The target is a DUF4406 domain-containing protein from Longicatena caecimuris, possibly a single domain of it, and the binder is a nanobody.

Target sequence: MKIYIAGSVTYSCAYKIEFEDTVQRLKSLGCDVLNPVRSEVKGYKRRIDEGLKKLIQCDAIYLIRGYENSEDAKLELQYAKTVGLMIIYG

Starting nanobody: EVQLVESGGGVVQPGGSLRLSCAASGSISSILLAAWYRQAPGKQRELVALIFDDGATGSADSVKGRFTISRVNAKDTVYLQMNSLRPEDTALYYCYMYLRVGSRVTEYWGQGTLVTVSS

The predicted pose of the binder on its target:
């Protein structure tokens, strides 16, 4: 099962730790995990396009707590709802 | 040694409800991930719902709002509550678990339970 993890891509240390912990947990559960495009990728359109390319390869989107504070994650969630992708609220 | 035992399938009218059960028999340490898949005749098996060890859940868009997966760790059992059933829900439903048994972690599949929704 391939899972796209969506959440805030800010550079706060606490959020990076939670994100990485989630990646490792899902991998330990036998999932293949794709990460969002890093926030320092220049150009909003390019970042979204690259993220969506990863997302369309996945069976589900996994929303980390606090995803509501990320414009990228909210857009990715809306795409998942539109195409009927499985949505997992972390 | 470990087996998944499914139950709760049957024949039901459209709009009806069923509750599927899947119990891990044998000595297990924990259920790391559990899911329900279904396969209608002539179609590929599809993921219907899943539940993680922390209780996070997901369901396929086709069943969202109608099916609810849950787990009772004390019984090593996972359930699928199916409400507002439709003829297109007719399928063989398979339980899937990713289990920790001692130091080993591996997947297990049930043999399936048949759900028929007759119009």
């Amino acid at each position: 099962m391939k899972i796209y993890i969506a959440g805030s891509v800010t550079y706060s240390c606490a959020y990076k730790i939670e994100f990485e912990d989630t990646v490792q947990r899902l991998k330990s559960l036998g999932c293949d995990v794709l990460n969002p495009v890093r926030s320092e990728v220049k150009g909003y359109k390019r970042r979204i396009d690259e993220g969506l390319k990863k997302l369309i390869q996945c069976d589900a989107i996994y929303l980390i707590r606090g995803y509501e504070n990320s414009e990228d994650a909210k857009l990715e969630l809306q795409y998942a709802k539109t195409v009927g992708l499985m949505i997992i609220y972390g | 040694e470990v087996q998944l035992v499914e139950s709760g399938g049957g024949v039901v009218q459209p709009g009806g409800s069923l509750r599927l059960s899947c119990a891990a028999s044998g000595s297990i340490s924990s259920i790391l991930l559990a899911a329900w898949y279904r396969q209608a005749p002539g179609k590929q098996r599809e993921l219907v719902a899943l539940i993680f060890d922390d209780g996070a859940t997901g369901s396929a868009d086709s069943v969202k709002g109608r099916f609810t997966i849950s787990r009772v760790n004390a019984k090593d059992t996972v359930y699928l509550q199916m409400n507002s059933l439709r003829p297109e829900d007719t399928a063989l439903y398979y339980c899937y678990m990713y289990l920790r048994v001692g130091s080993r972690v591996t997947e297990y599949w049930g043999q399936g339970t048949l759900v028929t929704v007759s119009s």

The site spans the target's helical residues R25, L26, S28 and L29, strand residues including Y62 and I88, and loop residues including M1, G30, G84 and M86. Numbering runs sequentially along each chain, without an antibody scheme. All structures and binding outcomes here are computed rather than measured.

In the starting model, the nanobody's L47 and L50 lie against the target's M1 and M86, with L50 also reaching I88. Its F52 meets L26, L29 and I88, while its L32 and Y98 rest on L29. Its D53 and D54 form salt bridges with the target's R25. Replacements are always in the nanobody, and each mutant is compared with the baseline, the best design so far.

Mutant D54G, in CDR2, is predicted to be worse than the baseline. Glycine has no carboxylate to pair with the target's R25, and the complex can no longer be modelled with confidence.

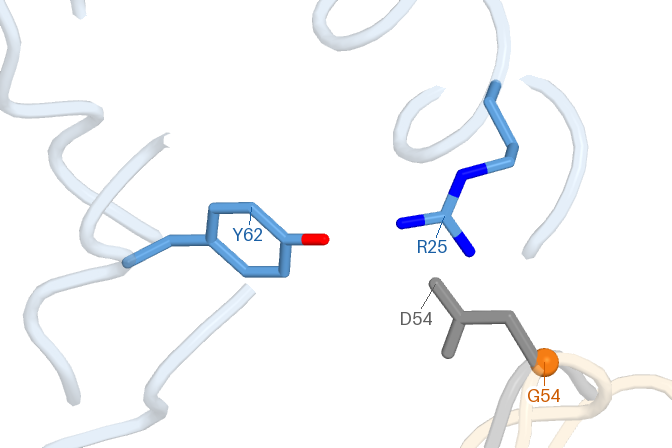
D54G near target R25 and Y62, with the old side chain gray, the new one orange and target residues blue. These views use one predicted model apiece and draw its polar contacts as dashes; the discussion ignores those that don't recur across predictions.

The predicted effect of D54G with E107K is detrimental. E107, in CDR3, has no stable contact to lose, and lysine there fails to restore a reliable pose without the aspartate.

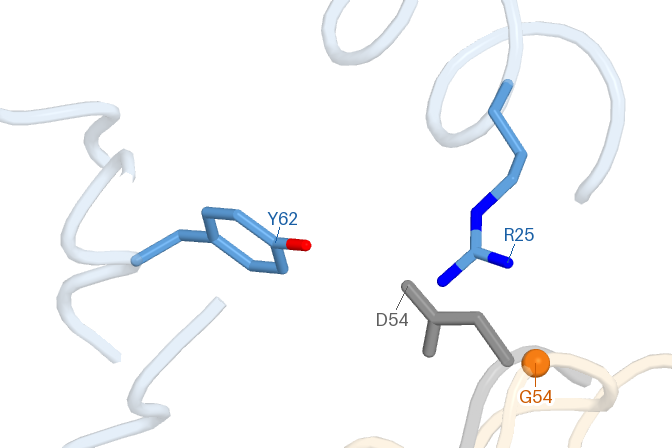
D54G beside target R25 and Y62.

Mutant D54Q with A56G shows a computed loss in affinity, again with an uncertain pose. Glutamine is polar but cannot form a salt bridge, and glycine removes the CDR2 methyl group that grazes the target's I88, Y89 and G90.

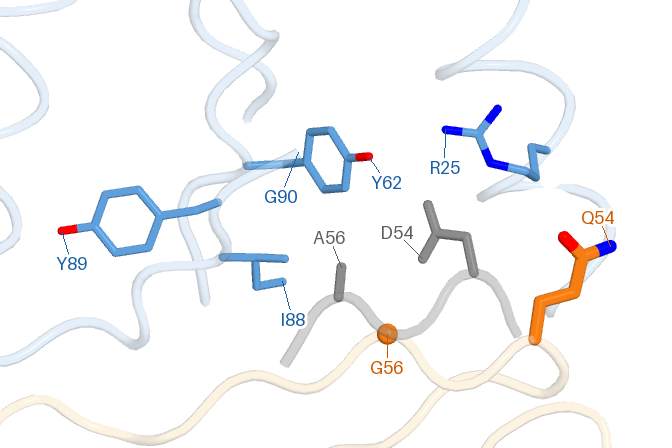
D54Q and A56G with target R25, Y62, I88, Y89 and G90.

S59T with Y98K is predicted to match the baseline, which stays unchanged. Threonine, like serine, only brushes the target's M86 and I87. In CDR3, lysine keeps the tyrosine's contact with L29 and adds a hydrogen bond to its backbone. The nanobody's A56 also settles against G90, and its T57 makes a backbone hydrogen bond with Y89, yet these additions bring no clear benefit.

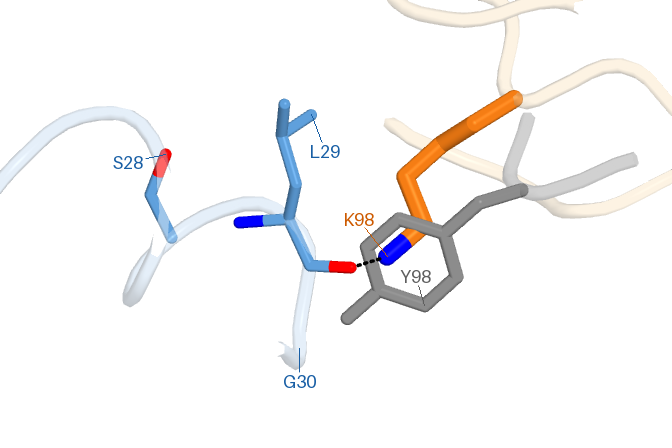
Y98K beside target S28, L29 and G30.

The expected effect of L32F with F52V is unfavorable, and no dependable pose emerges. Both original residues, in CDR1 and CDR2, cover the target's L29. Phenylalanine may crowd it, or valine may be too short to span L26, L29 and I88.

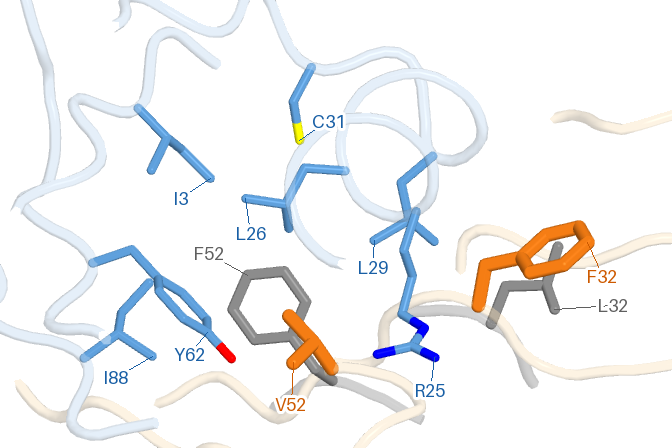
L32F and F52V with target R25, L26, L29 and I88.

Mutant L50D with F52V shows a large predicted loss, and its placement is uncertain. Besides shrinking F52, it puts a charge where leucine meets the target's M1, M86 and I88. Burying a carboxylate among nonpolar side chains is generally costly.

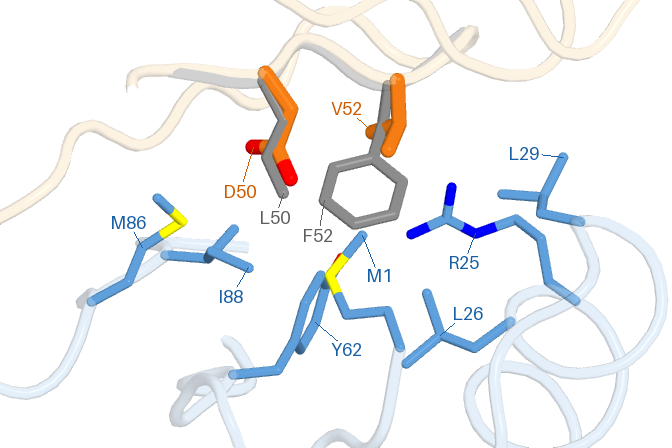
L50D and F52V overlaid on the baseline pose, with target M1, L29, M86 and I88.

A56L with S59I is predicted to improve on the baseline, and both replacements are carried forward. Leucine reaches the target's Y62 and sits against I88, which alanine only skims, while I59 remains marginal at M86. The nanobody's L33, Y96 and Y98 also engage M1, although its D61 leaves G84. The added nonpolar contact at 56 is a plausible cause, but neither replacement is tested alone.

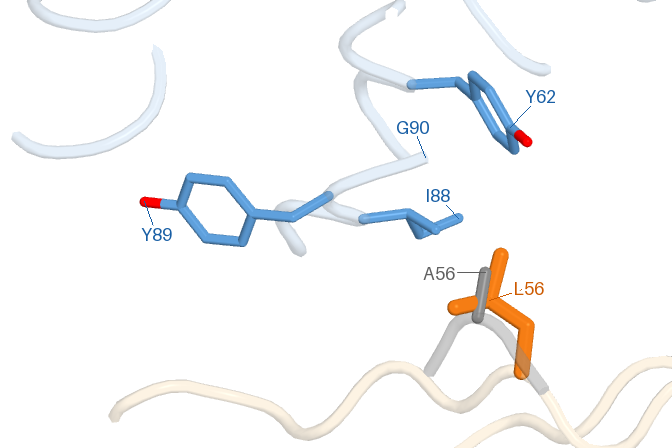
A56L with target Y62, I88, Y89 and G90.

The computed effect of D54P with Y96A is strongly detrimental. Proline gives up the salt bridge to the target's R25, and alanine, in CDR3, gives up the tyrosine's packing and hydrogen bond to M1. The nanobody's Y98 also loses a hydrogen bond to the G30 backbone.

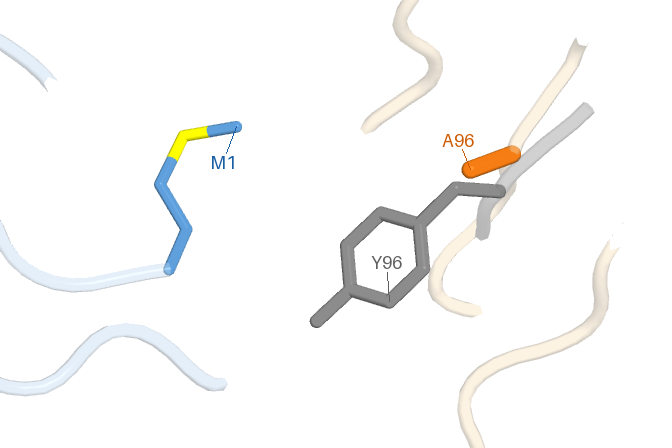
Y96A beside target M1.

Mutant D53L with L56F shows a predicted loss in affinity. L53 trades the salt bridge with the target's R25 for a glancing contact with L29, and F56 keeps I88 but loses Y62. The nanobody's L50 and F52 both leave I88, perhaps displaced by the larger ring. A new hydrogen bond from its Y37 to the target's D59 does not compensate.

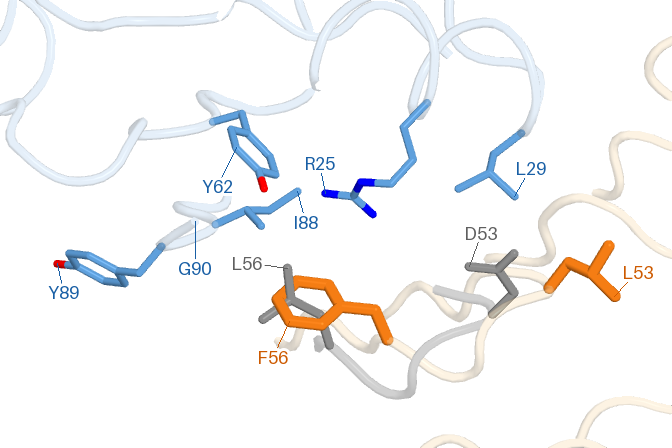
D53L and L56F with target R25, L29, Y62 and I88.

L32I with G58L is modelled as worse than the baseline. The nanobody adopts a different pose: position 32 moves from the target's L29 to M86, and position 58, in CDR2, moves from the edge of M86 and I88 to R25 and L29. The original arrangement may lack room for a side chain at 58.

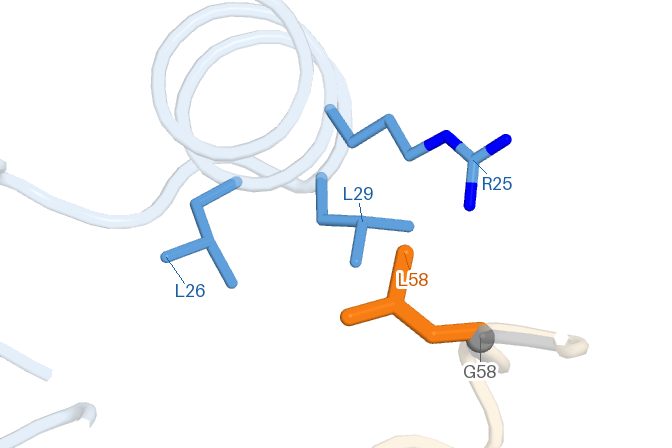
G58L with target R25, L26 and L29, the baseline overlaid on the mutant's pose.

The expected effect of D54E with G58L is strongly unfavorable, with no trustworthy pose. Glutamate keeps the charge that pairs with the target's R25 but is longer. Since G58L also appears in the preceding mutant, glutamate cannot be blamed on its own.

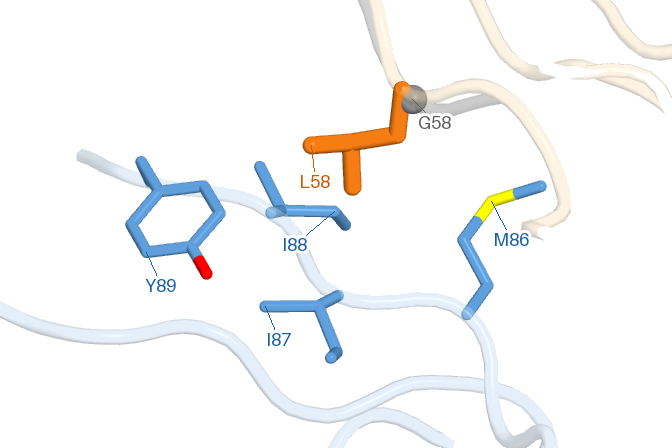
G58L overlaid on the baseline pose, with target M86, I87, I88 and Y89.

Mutant E107H shows a predicted gain in affinity and becomes the baseline. Histidine lightly touches the target's G30, where glutamate has no stable partner, and the nanobody's D61 returns to G84. However, its Y96 stops packing against M1, and its Y98 loses hydrogen bonds to the M1 and G30 backbones. The contacts do not clearly explain the gain.

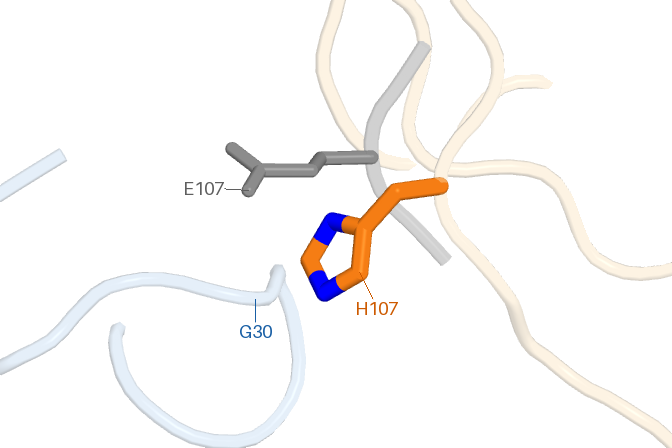
E107H beside target G30.

L50N with F52L is predicted to be far worse than the baseline, and the pose becomes unreliable. Asparagine brings a polar amide to the target's M1, M86 and I88, while leucine offers L26 and L29 less surface than phenylalanine. This patch appears to need nonpolar bulk.

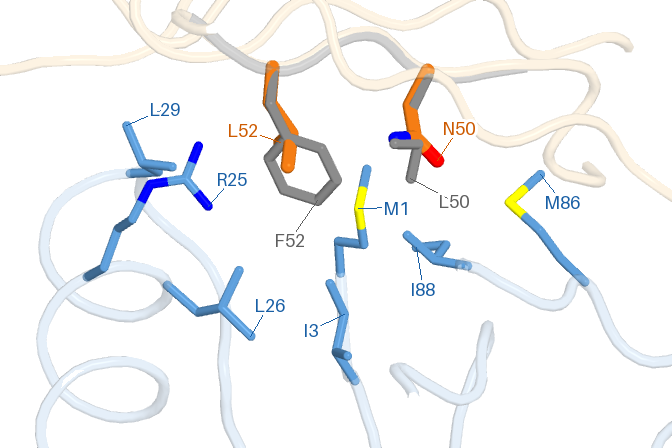
L50N and F52L overlaid on the baseline pose, with target M1, L26, L29, M86 and I88.

The computed effect of L56I with Y98R is strongly detrimental. Isoleucine, branched nearer the backbone, lies against the target's G90 instead of Y62 and I88. Arginine keeps the contacts with L29 and G30 and hydrogen-bonds to the L29 backbone, while the nanobody's D53 slips off L29. The lost packing at 56 is a likely contributor.

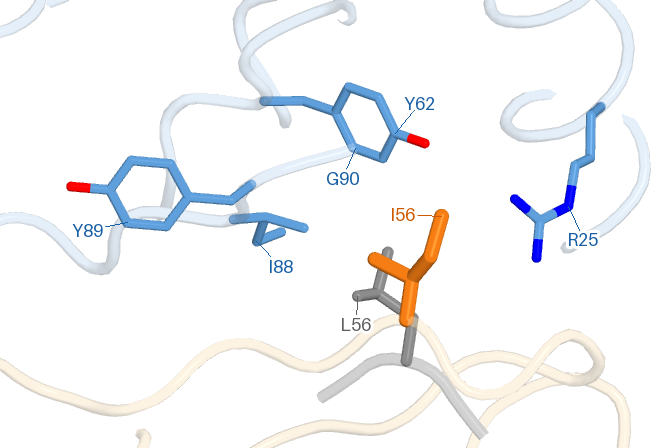
L56I with target R25, Y62, I88, Y89 and G90.

Mutant D54P shows a large predicted loss. The salt bridge to the target's R25 disappears, and so does that of the neighboring D53, suggesting that proline also distorts the loop. The nanobody's Y98 regains its hydrogen bond to M1, which is not enough.

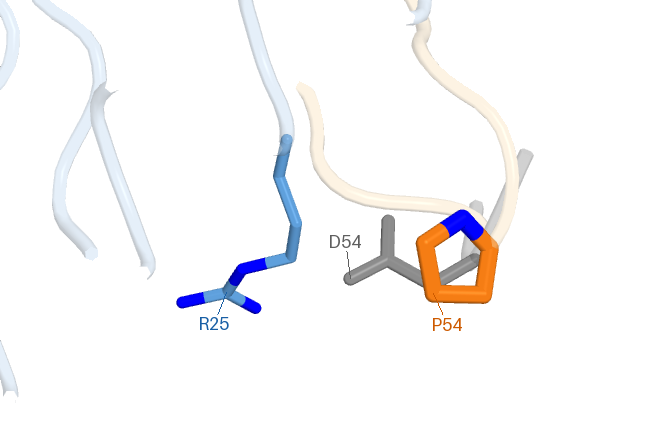
D54P beside target R25.

L33I with L56I is modelled as worse than the baseline. In CDR1, position 33 shifts from the target's M1 to L29, and the nanobody's L47 also leaves M1, although its Y98 moves in. I56 only skims Y62 and I88. Both mutants carrying it weaken this contact, suggesting that leucine's shape matters.

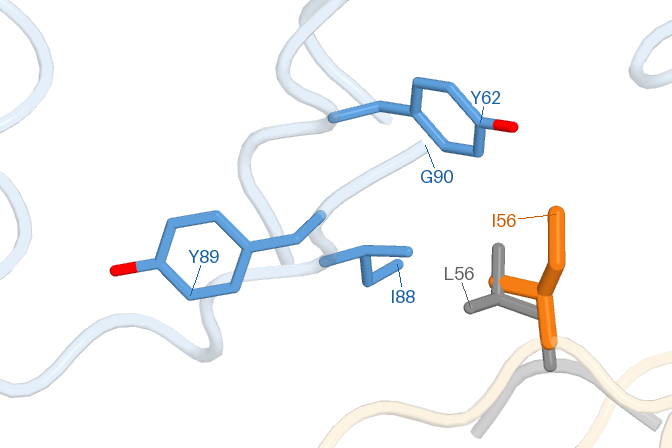
L56I with target Y62, I88, Y89 and G90.

The expected effect of A35H with I59E is unfavorable. Histidine, in CDR1, presses against the target's M1, which alanine only grazes, but the nanobody's L33 and L47 lose their hold there, possibly crowded out. E59 stays peripheral, near M86 and I87, though its charge may also be unwelcome.

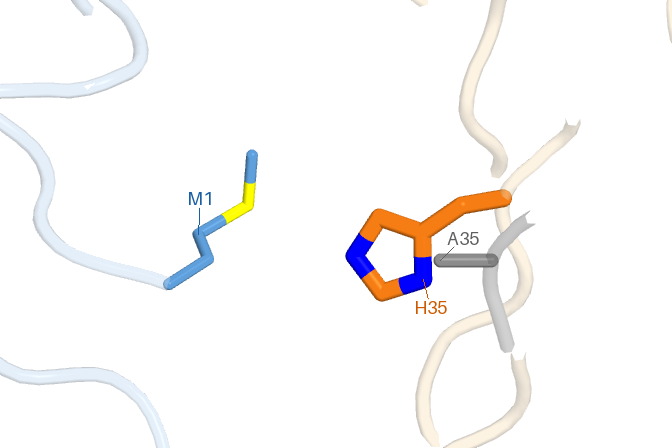
A35H beside target M1.

Mutant G55E with V105G shows a predicted gain in affinity and is carried forward. Neither position, in CDR2 and CDR3 respectively, has a stable contact with the target before or after, so the contacts do not explain the result.

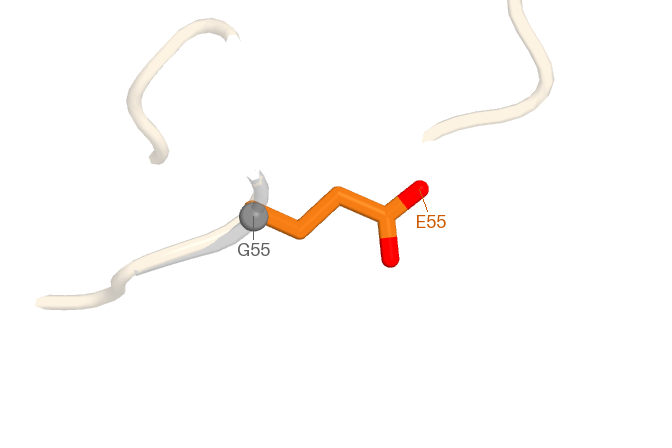
G55E, with no target residue close enough to draw.

This last mutant is the best overall, carrying G55E, A56L, S59I, V105G and E107H. Its interface is modelled with confidence, and it is predicted to bind far better than the starting nanobody.

Final nanobody: EVQLVESGGGVVQPGGSLRLSCAASGSISSILLAAWYRQAPGKQRELVALIFDDELTGIADSVKGRFTISRVNAKDTVYLQMNSLRPEDTALYYCYMYLRVGSRGTHYWGQGTLVTVSS

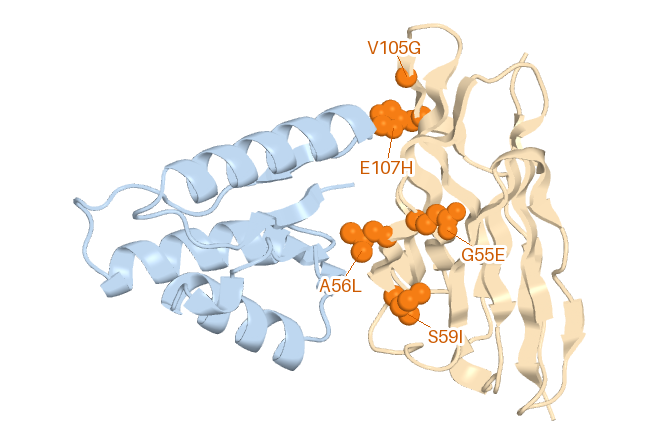
The final complex, with the target pale blue, the nanobody pale orange and the changed side chains as orange spheres.

For this target, the predictions favor a nonpolar binding surface edged by acidic residues. The nanobody's L47, L50 and F52 cover the patch formed by the target's M1, L26, L29, M86 and I88, supported by L32 and L33, and leucine at 56 extends the coverage to Y62. Aspartates at 53 and 54 pair with the target's R25, with the clearest evidence for D54. In CDR3, Y98 rests on the target's L29 and G30, and histidine is preferred to glutamate at 107.

The predictions argue most directly against glycine or proline at 54. From paired replacements, and so less certainly, they also disfavor polar residues at 50, smaller ones at 52, bulk at 35 or 58, and isoleucine or phenylalanine in place of leucine at 56. Extra hydrogen bonds alone do not reliably improve predicted binding.